# Reshaping a minibinder along the strands of an acyl-CoA thioesterase

The starting design was a 66-residue minibinder that laid its strands alongside those of its target, an acyl-CoA thioesterase from Enterobacterales. All the structures and binding outcomes here came from computation, and none was measured.

The target, possibly one domain of the protein: MFSKIYEVDESHIDFQGVVDGLYYPFYMEWARHAFMREALGIDIEEEFKQGRLYMVLEYSLRFRQSLKKGDTLEVTCQLEKNVKRNRSTSLSRSA

The starting binder: SEEALRLLLDGGEAVFPFSARDPSGDLILPAEMKVRHSSDPDPPARFEVIEYRDGDARVIRIRRVN

Predicted complex (target, then binder):
Amino acid sequence: MFSKIYEVDESHIDFQGVVDGLYYPFYMEWARHAFMREALGIDIEEEFKQGRLYMVLEYSLRFRQSLKKGDTLEVTCQLEKNVKRNRSTSLSRSA
Amino acid sequence: SEEALRLLLDGGEAVFPFSARDPSGDLILPAEMKVRHSSDPDPPARFEVIEYRDGDARVIRIRRVN
């Protein structure tokens, strides 16, 4: 399983002393780029030079706990098909 | 998964699931990015941010609108 470790920096912190919720997408983006390069062999910058774009269409995240300066965050990243349609139908299919 | 990689490389869509935890292993941050491979020139990206609470959790969705 691919993962990266990041340390929370002062610049990531909001006025309450915790990581701004909108800063989490940066950790995700950094981990995705590393995953694509190191595990998938895809260098996004080189792909762009070849006319191939990897556009982010949507971020979705959920969190209960805030991180503080000096905390570390281990981010895992994987790749799956974009097929989420069947989640509810597996629970409700009866004739 | 090899199927997801192949779909992404062929100009399809794929999802990058994420999890995050602190050193204690107690922090769980279910997250995902939806990514599309394309050869089309992109306009400057515009995003819609939707944030709400679900119990003691915060939910953030950031979606490209163009």
């Amino acid at each position: 399983m691919f993962s990266k470790i990041y340390e929370v920096d002062e610049s990531h912190i909001d006025f309450q002393g915790v990581v701004d919720g909108l800063y989490y997408p940066f950790y995700m983006e950094w981990a995705r780029h590393a995953f694509m390069r190191e595990a998938l062999g895809i260098d996004i910058e080189e792909e762009f030079k070849q006319g191939r774009l990897y556009m982010v269409l949507e971020y979705s995240l959920r969190f209960r706990q805030s991180l503080k300066k000096g905390d570390t965050l281990e981010v895992t990243c994987q790749l799956e098909k974009n097929v989420k349609r069947n989640r509810s139908t597996s629970l409700s299919r009866s004739a | 998964s090899e199927e997801a990689l192949r779909l992404l490389l062929d100009g399809g869509e794929a999802v990058f699931p994420f999890s995050a935890r602190d050193p204690s292993g107690d922090l769980i941050l279910p997250a995902e990015m939806k990514v599309r491979h394309s050869s089309d020139p992109d306009p400057p990206a515009r995003f819609e941010v939707i944030e709400y609470r679900d119990g003691d959790a915060r939910v953030i969705r950031i979606r490209r609108v163009n």

The binder's first strand paired through backbone hydrogen bonds with target residues 74 to 80, while its second and fourth followed the stretch from 53 to 63. Binder Phe16, Phe18 and Met33 reached toward the target helix carrying Met28 and Arg32. Each variant was made from the best design so far, the parent.

## 1. Positions 13 and 36

The first variant had histidine in place of loop residue Glu13 and leucine in place of second-strand Arg36. Both originals touched target Leu57, and Arg36 paired with the backbone of target Met55. Predicted binding was greatly reduced. The model could not place this binder reliably, so contacts offered no explanation.

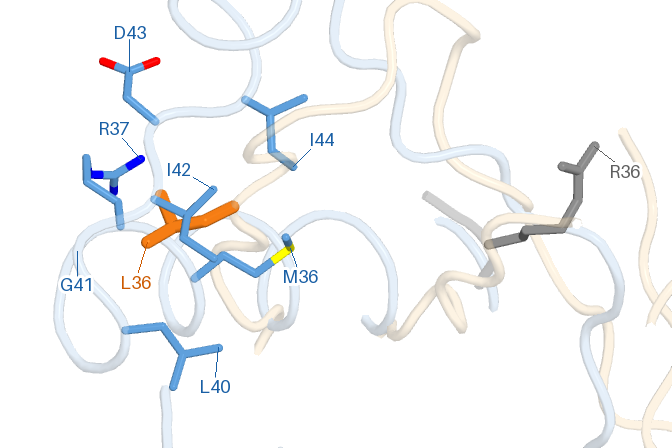
Leucine (orange) in place of Arg36 (gray), overlaid on the parent's pose, with target residues including Met36, Leu40 and Ile42 in blue. These views use one predicted model apiece and draw its polar contacts as dashes; only those that persist from model to model count as bonds in the text.

## 2. Position 16

Next came leucine in place of Phe16, whose ring lay among target Arg32, Phe35, Met36, Cys77 and Leu79. The result was a predicted loss. No dependable pose emerged, though leucine may have been too small for this largely hydrophobic pocket.

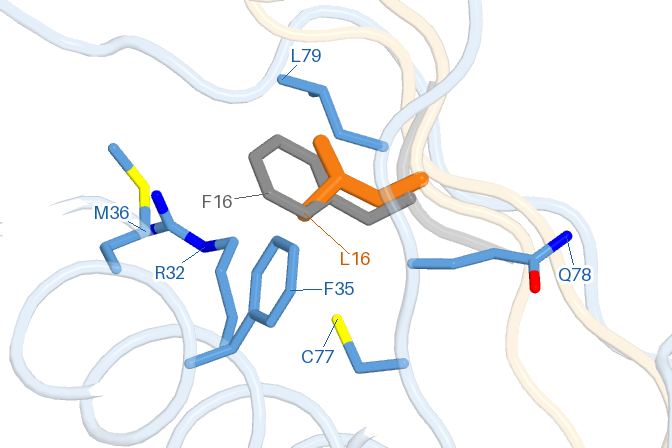
Leucine in place of Phe16, with target Arg32, Phe35, Met36 and Leu79.

## 3. Position 37

On the second strand, this variant put arginine in place of His37, which rested against target Arg52 and Tyr54. The change was expected to help, and it was kept. Arginine held both contacts despite the like charge of target Arg52; perhaps packing by its long side chain outweighed the repulsion.

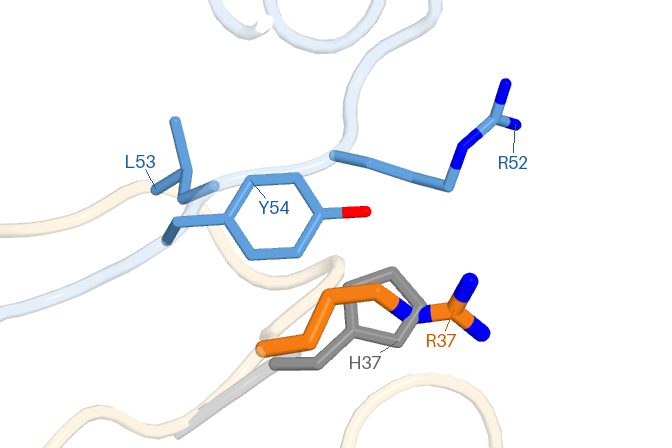
Arginine in place of His37, with target Arg52, Leu53 and Tyr54.

## 4. Positions 19 and 20

The first strand received isoleucine in place of Ser19, which hydrogen-bonded to target Thr76, and leucine in place of Ala20, which only grazed target residues 73 to 75. Predicted binding improved, and both changes went forward. Ile19 preserved the backbone bonding, while Leu20 reached target Tyr24, Met28, Leu73 and Val75. Filling that hydrophobic patch was a plausible cause, although neither change was tried alone.

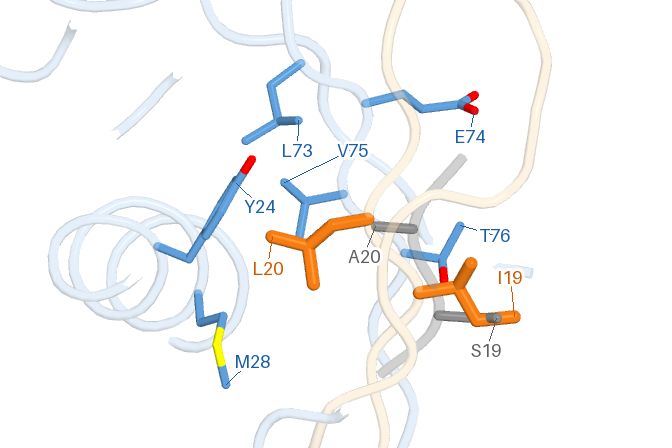
Leucine in place of Ala20 and isoleucine in place of Ser19, with target Tyr24, Leu73, Val75 and Thr76.

## 5. Position 32

Here the change was asparagine in place of Glu32, the second strand's backbone partner for target Ser60. Predicted binding was essentially unchanged, so the parent stayed. The pairing survived, presumably because it needed no particular side chain. Elsewhere, binder Lys34 lost its salt bridge to target Glu58, and binder Leu27 met target Gln65.

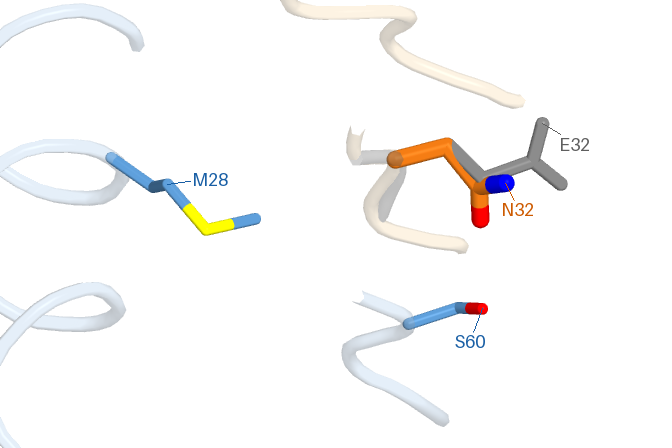
Asparagine in place of Glu32, with target Met28 and Ser60.

## 6. Positions 17, 33, 34 and 61

This variant combined phenylalanine in place of Pro17, histidine in place of Met33, serine in place of Lys34 and lysine in place of Arg61. The proline had covered target residues 78 to 80, the methionine lay against the target helix, and both basic residues formed salt bridges with target Glu58.

A large predicted loss followed. Those bridges vanished, position 17 kept only backbone pairing, and His33 hydrogen-bonded to target Arg32 but left target Val56. Lost packing and lost charge pairing may both have mattered.

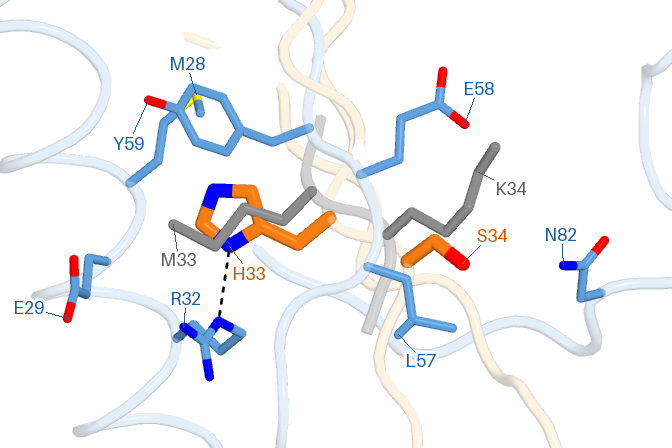
Histidine in place of Met33 and serine in place of Lys34, with target Met28, Arg32, Leu57 and Glu58.

## 7. Positions 13, 30 and 34

The changes were aspartate in place of Glu13, glutamate in place of Pro30 and isoleucine in place of Lys34. Pro30 had rested on target Arg62. The other two contacted target Leu57 and Asn82, with the lysine also bridging to target Glu58.

By the model, this variant was more likely to bind, and it became the parent. Glu30 formed a salt bridge with target Arg64, Ile34 lay across target Leu57 and Glu58, and Asp13 still touched target Asn82. The new charge pair and a strand-favoring isoleucine may together have repaid the lost lysine bridge.

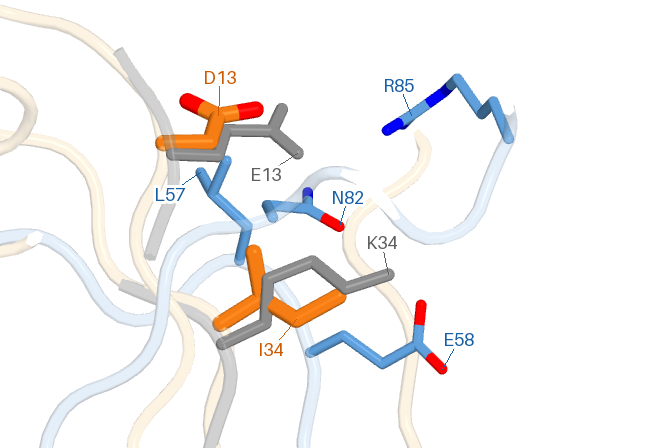
Isoleucine in place of Lys34 and aspartate in place of Glu13, with target Leu57, Glu58 and Asn82.

## 8. Positions 4, 19, 56 and 57

Next were leucine in place of Ala4, valine in place of Ile19, glutamate in place of Asp56 and valine in place of Ala57. Ala4, in the binder's helix, touched target residues 79 to 81; the others met target Thr76, Arg64 (faintly) and Arg62, respectively. Predicted binding held about level, and nothing was kept. Leu4 touched only target Leu79, and contacts gained and lost elsewhere may have balanced out.

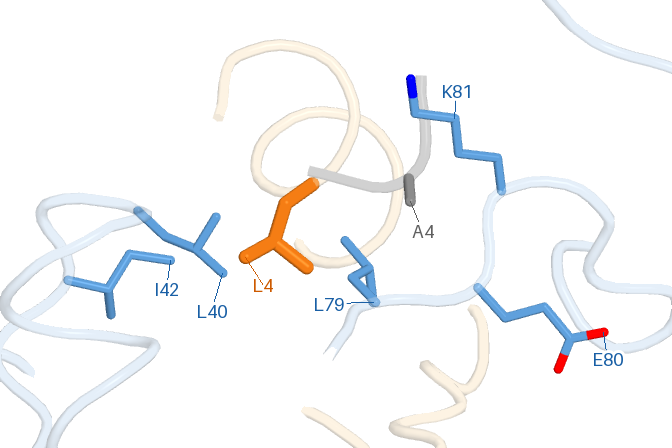
Leucine in place of Ala4, with target Leu40, Leu79 and Lys81.

## 9. Position 38

The second strand took threonine in place of Ser38, which paired with target Leu53 and touched target Met55. This was expected neither to help nor to hurt, and serine remained. Threonine added packing against target Leu53, apparently too little to matter.

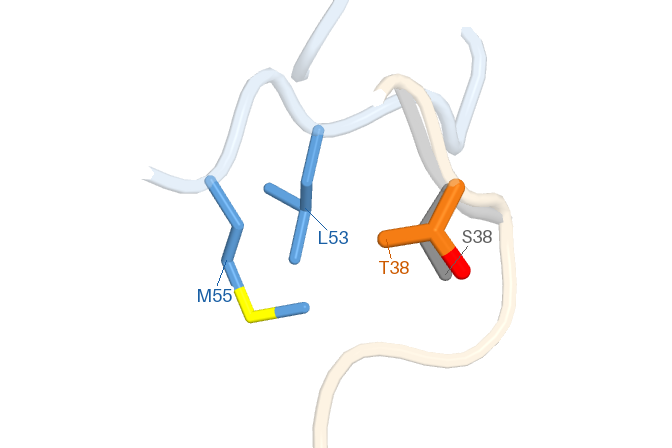
Threonine in place of Ser38, with target Leu53 and Met55.

## 10. Positions 23 and 32

Serine in place of Pro23, a loop residue against target Asp71 and Thr72, accompanied asparagine in place of Glu32, opposite target Ser60. The prediction hardly moved, leaving the parent as it was. Ser23 traded packing for hydrogen bonding to target Asp71, a benefit possibly offset by binder Asp22 sitting near that same negative charge.

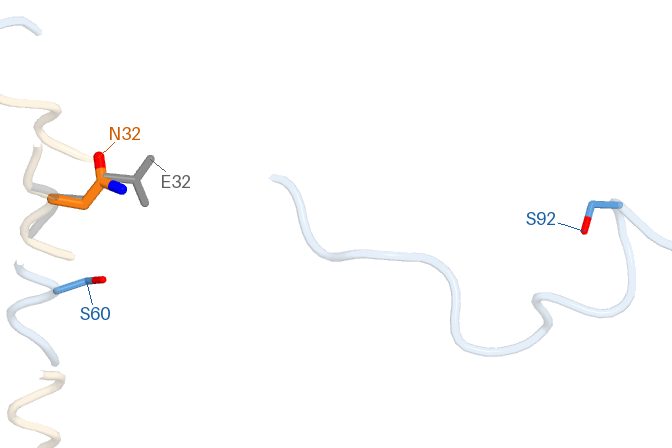
Asparagine in place of Glu32, with target Ser60 and Ser92.

## 11. Positions 31, 58, 60 and 64

This variant had isoleucine in place of Ala31, which touched target Met28. Its fourth strand carried glycine in place of Arg58 and leucine in place of Ile60, both formerly against target Phe63, and methionine in place of Arg64, beside target Leu57.

Predicted binding fell sharply. Ile31 reached target Leu61 and the fourth strand stayed paired, but positions 58 and 60 no longer packed against target Phe63. Uncovering that ring, and loosening a strand with glycine, were possible causes.

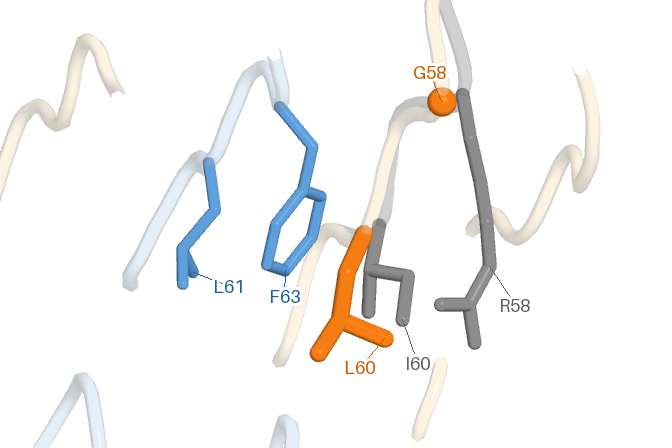
Leucine in place of Ile60 and glycine in place of Arg58, with target Leu61 and Phe63.

## 12. Positions 4, 16, 31 and 59

Here came histidine in place of Ala4, tyrosine in place of Phe16, proline in place of Ala31 and tyrosine in place of Val59. On the target, the originals touched residues 79 to 81, the Phe35 pocket, Met28 and Arg62, respectively.

The combination was expected to hurt badly. His4 made no lasting contact, and Tyr16 lost target Met36 and Cys77. The hydroxyl may have suited the pocket poorly, and proline, lacking a backbone NH, may have disturbed the second strand.

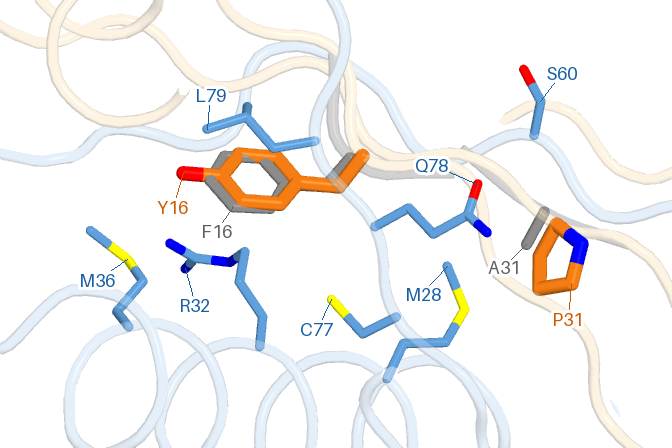
Tyrosine in place of Phe16 and proline in place of Ala31, with target Met28, Arg32, Met36 and Cys77.

## 13. Positions 9, 16, 29 and 63

Leucine in place of the pocket residue Phe16 returned, with histidine in place of Leu9, phenylalanine in place of Leu29 and tyrosine in place of Arg63. Leu9 had skimmed target Ile42 and Tyr54, Leu29 lay against target Tyr24 and residues 61 to 63, and Arg63 touched target Glu58.

The model made this variant far less likely to bind. Although Phe29 added target Met28, Leu16 fell short of target Met36 and Leu79, and His9 found no steady partner. An underfilled pocket would fit the earlier result for leucine alone, though the other changes could have contributed.

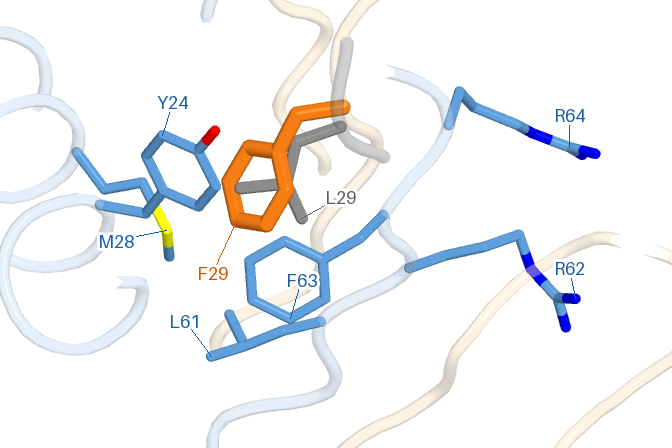
Phenylalanine in place of Leu29, with target Tyr24, Met28, Leu61 and Phe63.

## 14. Positions 18, 36, 61 and 62

This variant put tyrosine in place of Phe18, leucine in place of Arg36, histidine in place of Arg61 and lysine in place of Ile62. The ring had sat among target Met28, Arg32 and Cys77; the others engaged target Leu57, Glu58 and Tyr59, respectively.

The predicted loss was large. Tyr18 hydrogen-bonded to the backbone of target Met28 and Leu36 retained its contacts, but His61 and Lys62 lost steady hold of the target. Partial release of the fourth strand was a likely contributor.

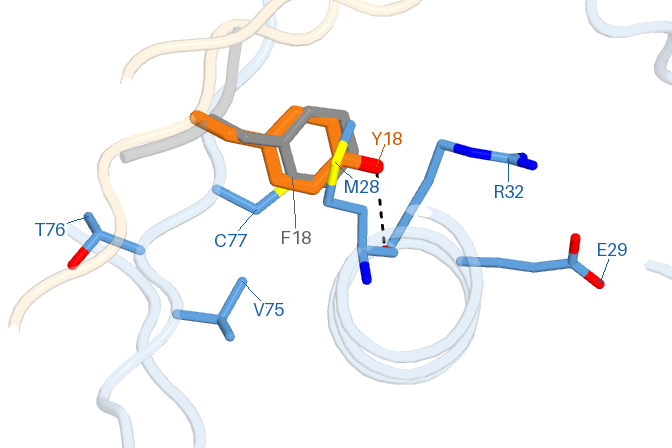
Tyrosine in place of Phe18, with target Met28, Arg32, Val75 and Cys77.

## 15. Positions 14, 32, 42 and 60

The changes were valine in place of Ala14, asparagine in place of Glu32, proline in place of loop residue Asp42 and valine in place of Ile60. The alanine had scarcely reached target Leu79 and Glu80; the others met target Ser60, Met55 and Phe63, respectively.

A predicted gain made this the parent. Val14 settled against target Leu79, Pro42 covered target Leu53 as well as Met55, and Asn32 and Val60 preserved the existing contacts. The added hydrophobic packing probably helped, since asparagine alone had earlier made little difference.

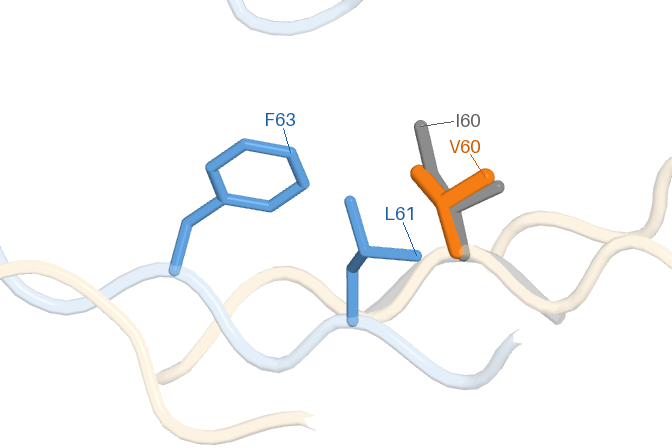
Valine in place of Ile60, with target Leu61 and Phe63.

## 16. Positions 18, 20 and 32

Next came leucine in place of Phe18, histidine in place of Leu20 and valine in place of Asn32. Phe18 had faced the target helix, Leu20 covered target Tyr24, Leu73 and Val75, and Asn32 paired with target Ser60.

Predicted binding was much reduced. Leu18 remained well surrounded, but His20 lost target Tyr24 and Val75, and binder Arg21 lost its backbone pairing with target Glu74. A polar ring on this hydrophobic patch may have unsettled the first strand.

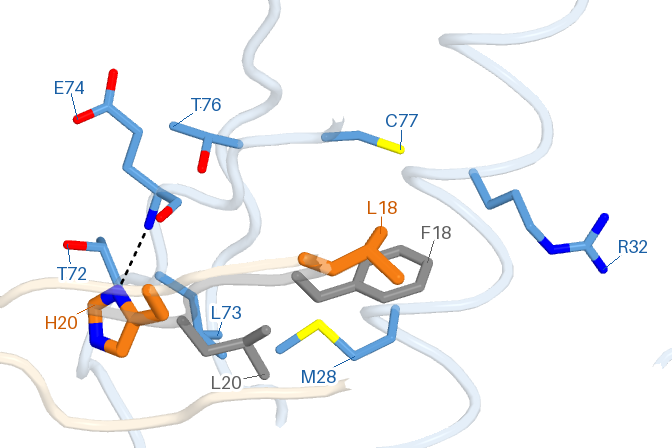
Leucine in place of Phe18 and histidine in place of Leu20, with target Met28, Leu73, Glu74 and Cys77.

## 17. Positions 14, 28, 57 and 58

This variant carried isoleucine in place of Val14, leucine in place of Ile28, glycine in place of Ala57 and tryptophan in place of Arg58. Second-strand Ile28 had touched target Tyr24, Gln65 and Leu67; the others touched target Leu79, Arg62 and Phe63, respectively.

Together they were expected to hurt. Leu28 lost target Tyr24, Gly57 lost target Arg62, and Ile14 only brushed target Leu79. Thinner packing at several sites was a plausible reason.

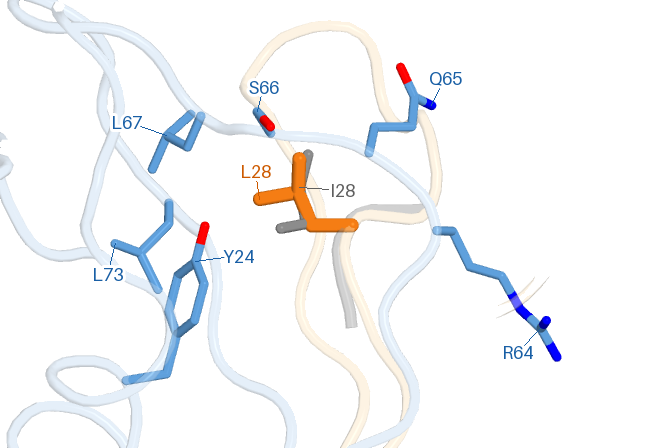
Leucine in place of Ile28, with target Tyr24, Gln65 and Leu67.

## What this target wants from a binder

The best design was variant 15, with a confidently modelled interface and a large predicted gain over the start. It carried Asp13, Val14, Ile19, Leu20, Glu30, Asn32, Ile34, Arg37, Pro42 and Val60.

Its sequence: SEEALRLLLDGGDVVFPFILRDPSGDLILEANMIVRRSSDPPPPARFEVIEYRDGDARVVRIRRVN

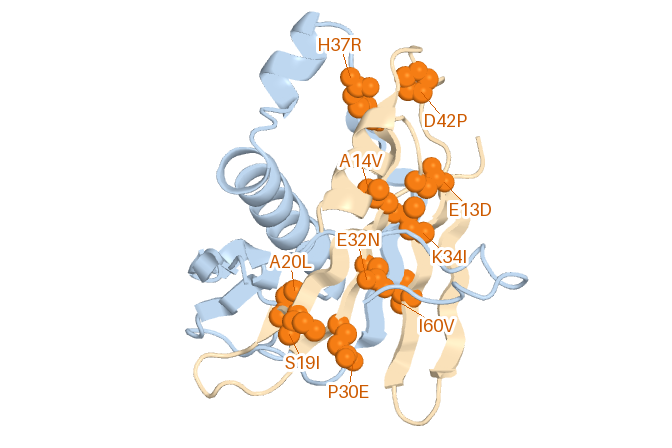
The final complex, with the target pale blue, the binder pale orange and side chains that differ from the start as orange spheres.

The predictions favored continuous backbone pairing along the binder's first, second and fourth strands, supported by hydrophobic side chains. Phenylalanine at 16 had the most direct support, and Phe18 and Met33 stayed against the target helix in every parent. Improved variants placed leucine at 20 near target Tyr24 and Val75, valine at 14 on target Leu79, isoleucine at 34 on target Leu57 and proline at 42 on target Leu53, although each arrived with other changes.

Among charged residues, the predictions favored arginine at 37 on its own, and designs pairing binder Glu30 with target Arg64 and binder Arg61 with target Glu58. Binder positions 32 and 38 tolerated modest polar changes.

They disfavored leucine at 16, along with combinations that put polar groups at 16, 18, 20, 33 or 62, proline at 31, or glycine in the fourth strand. Those grouped changes made the individual residues suspects rather than proven causes.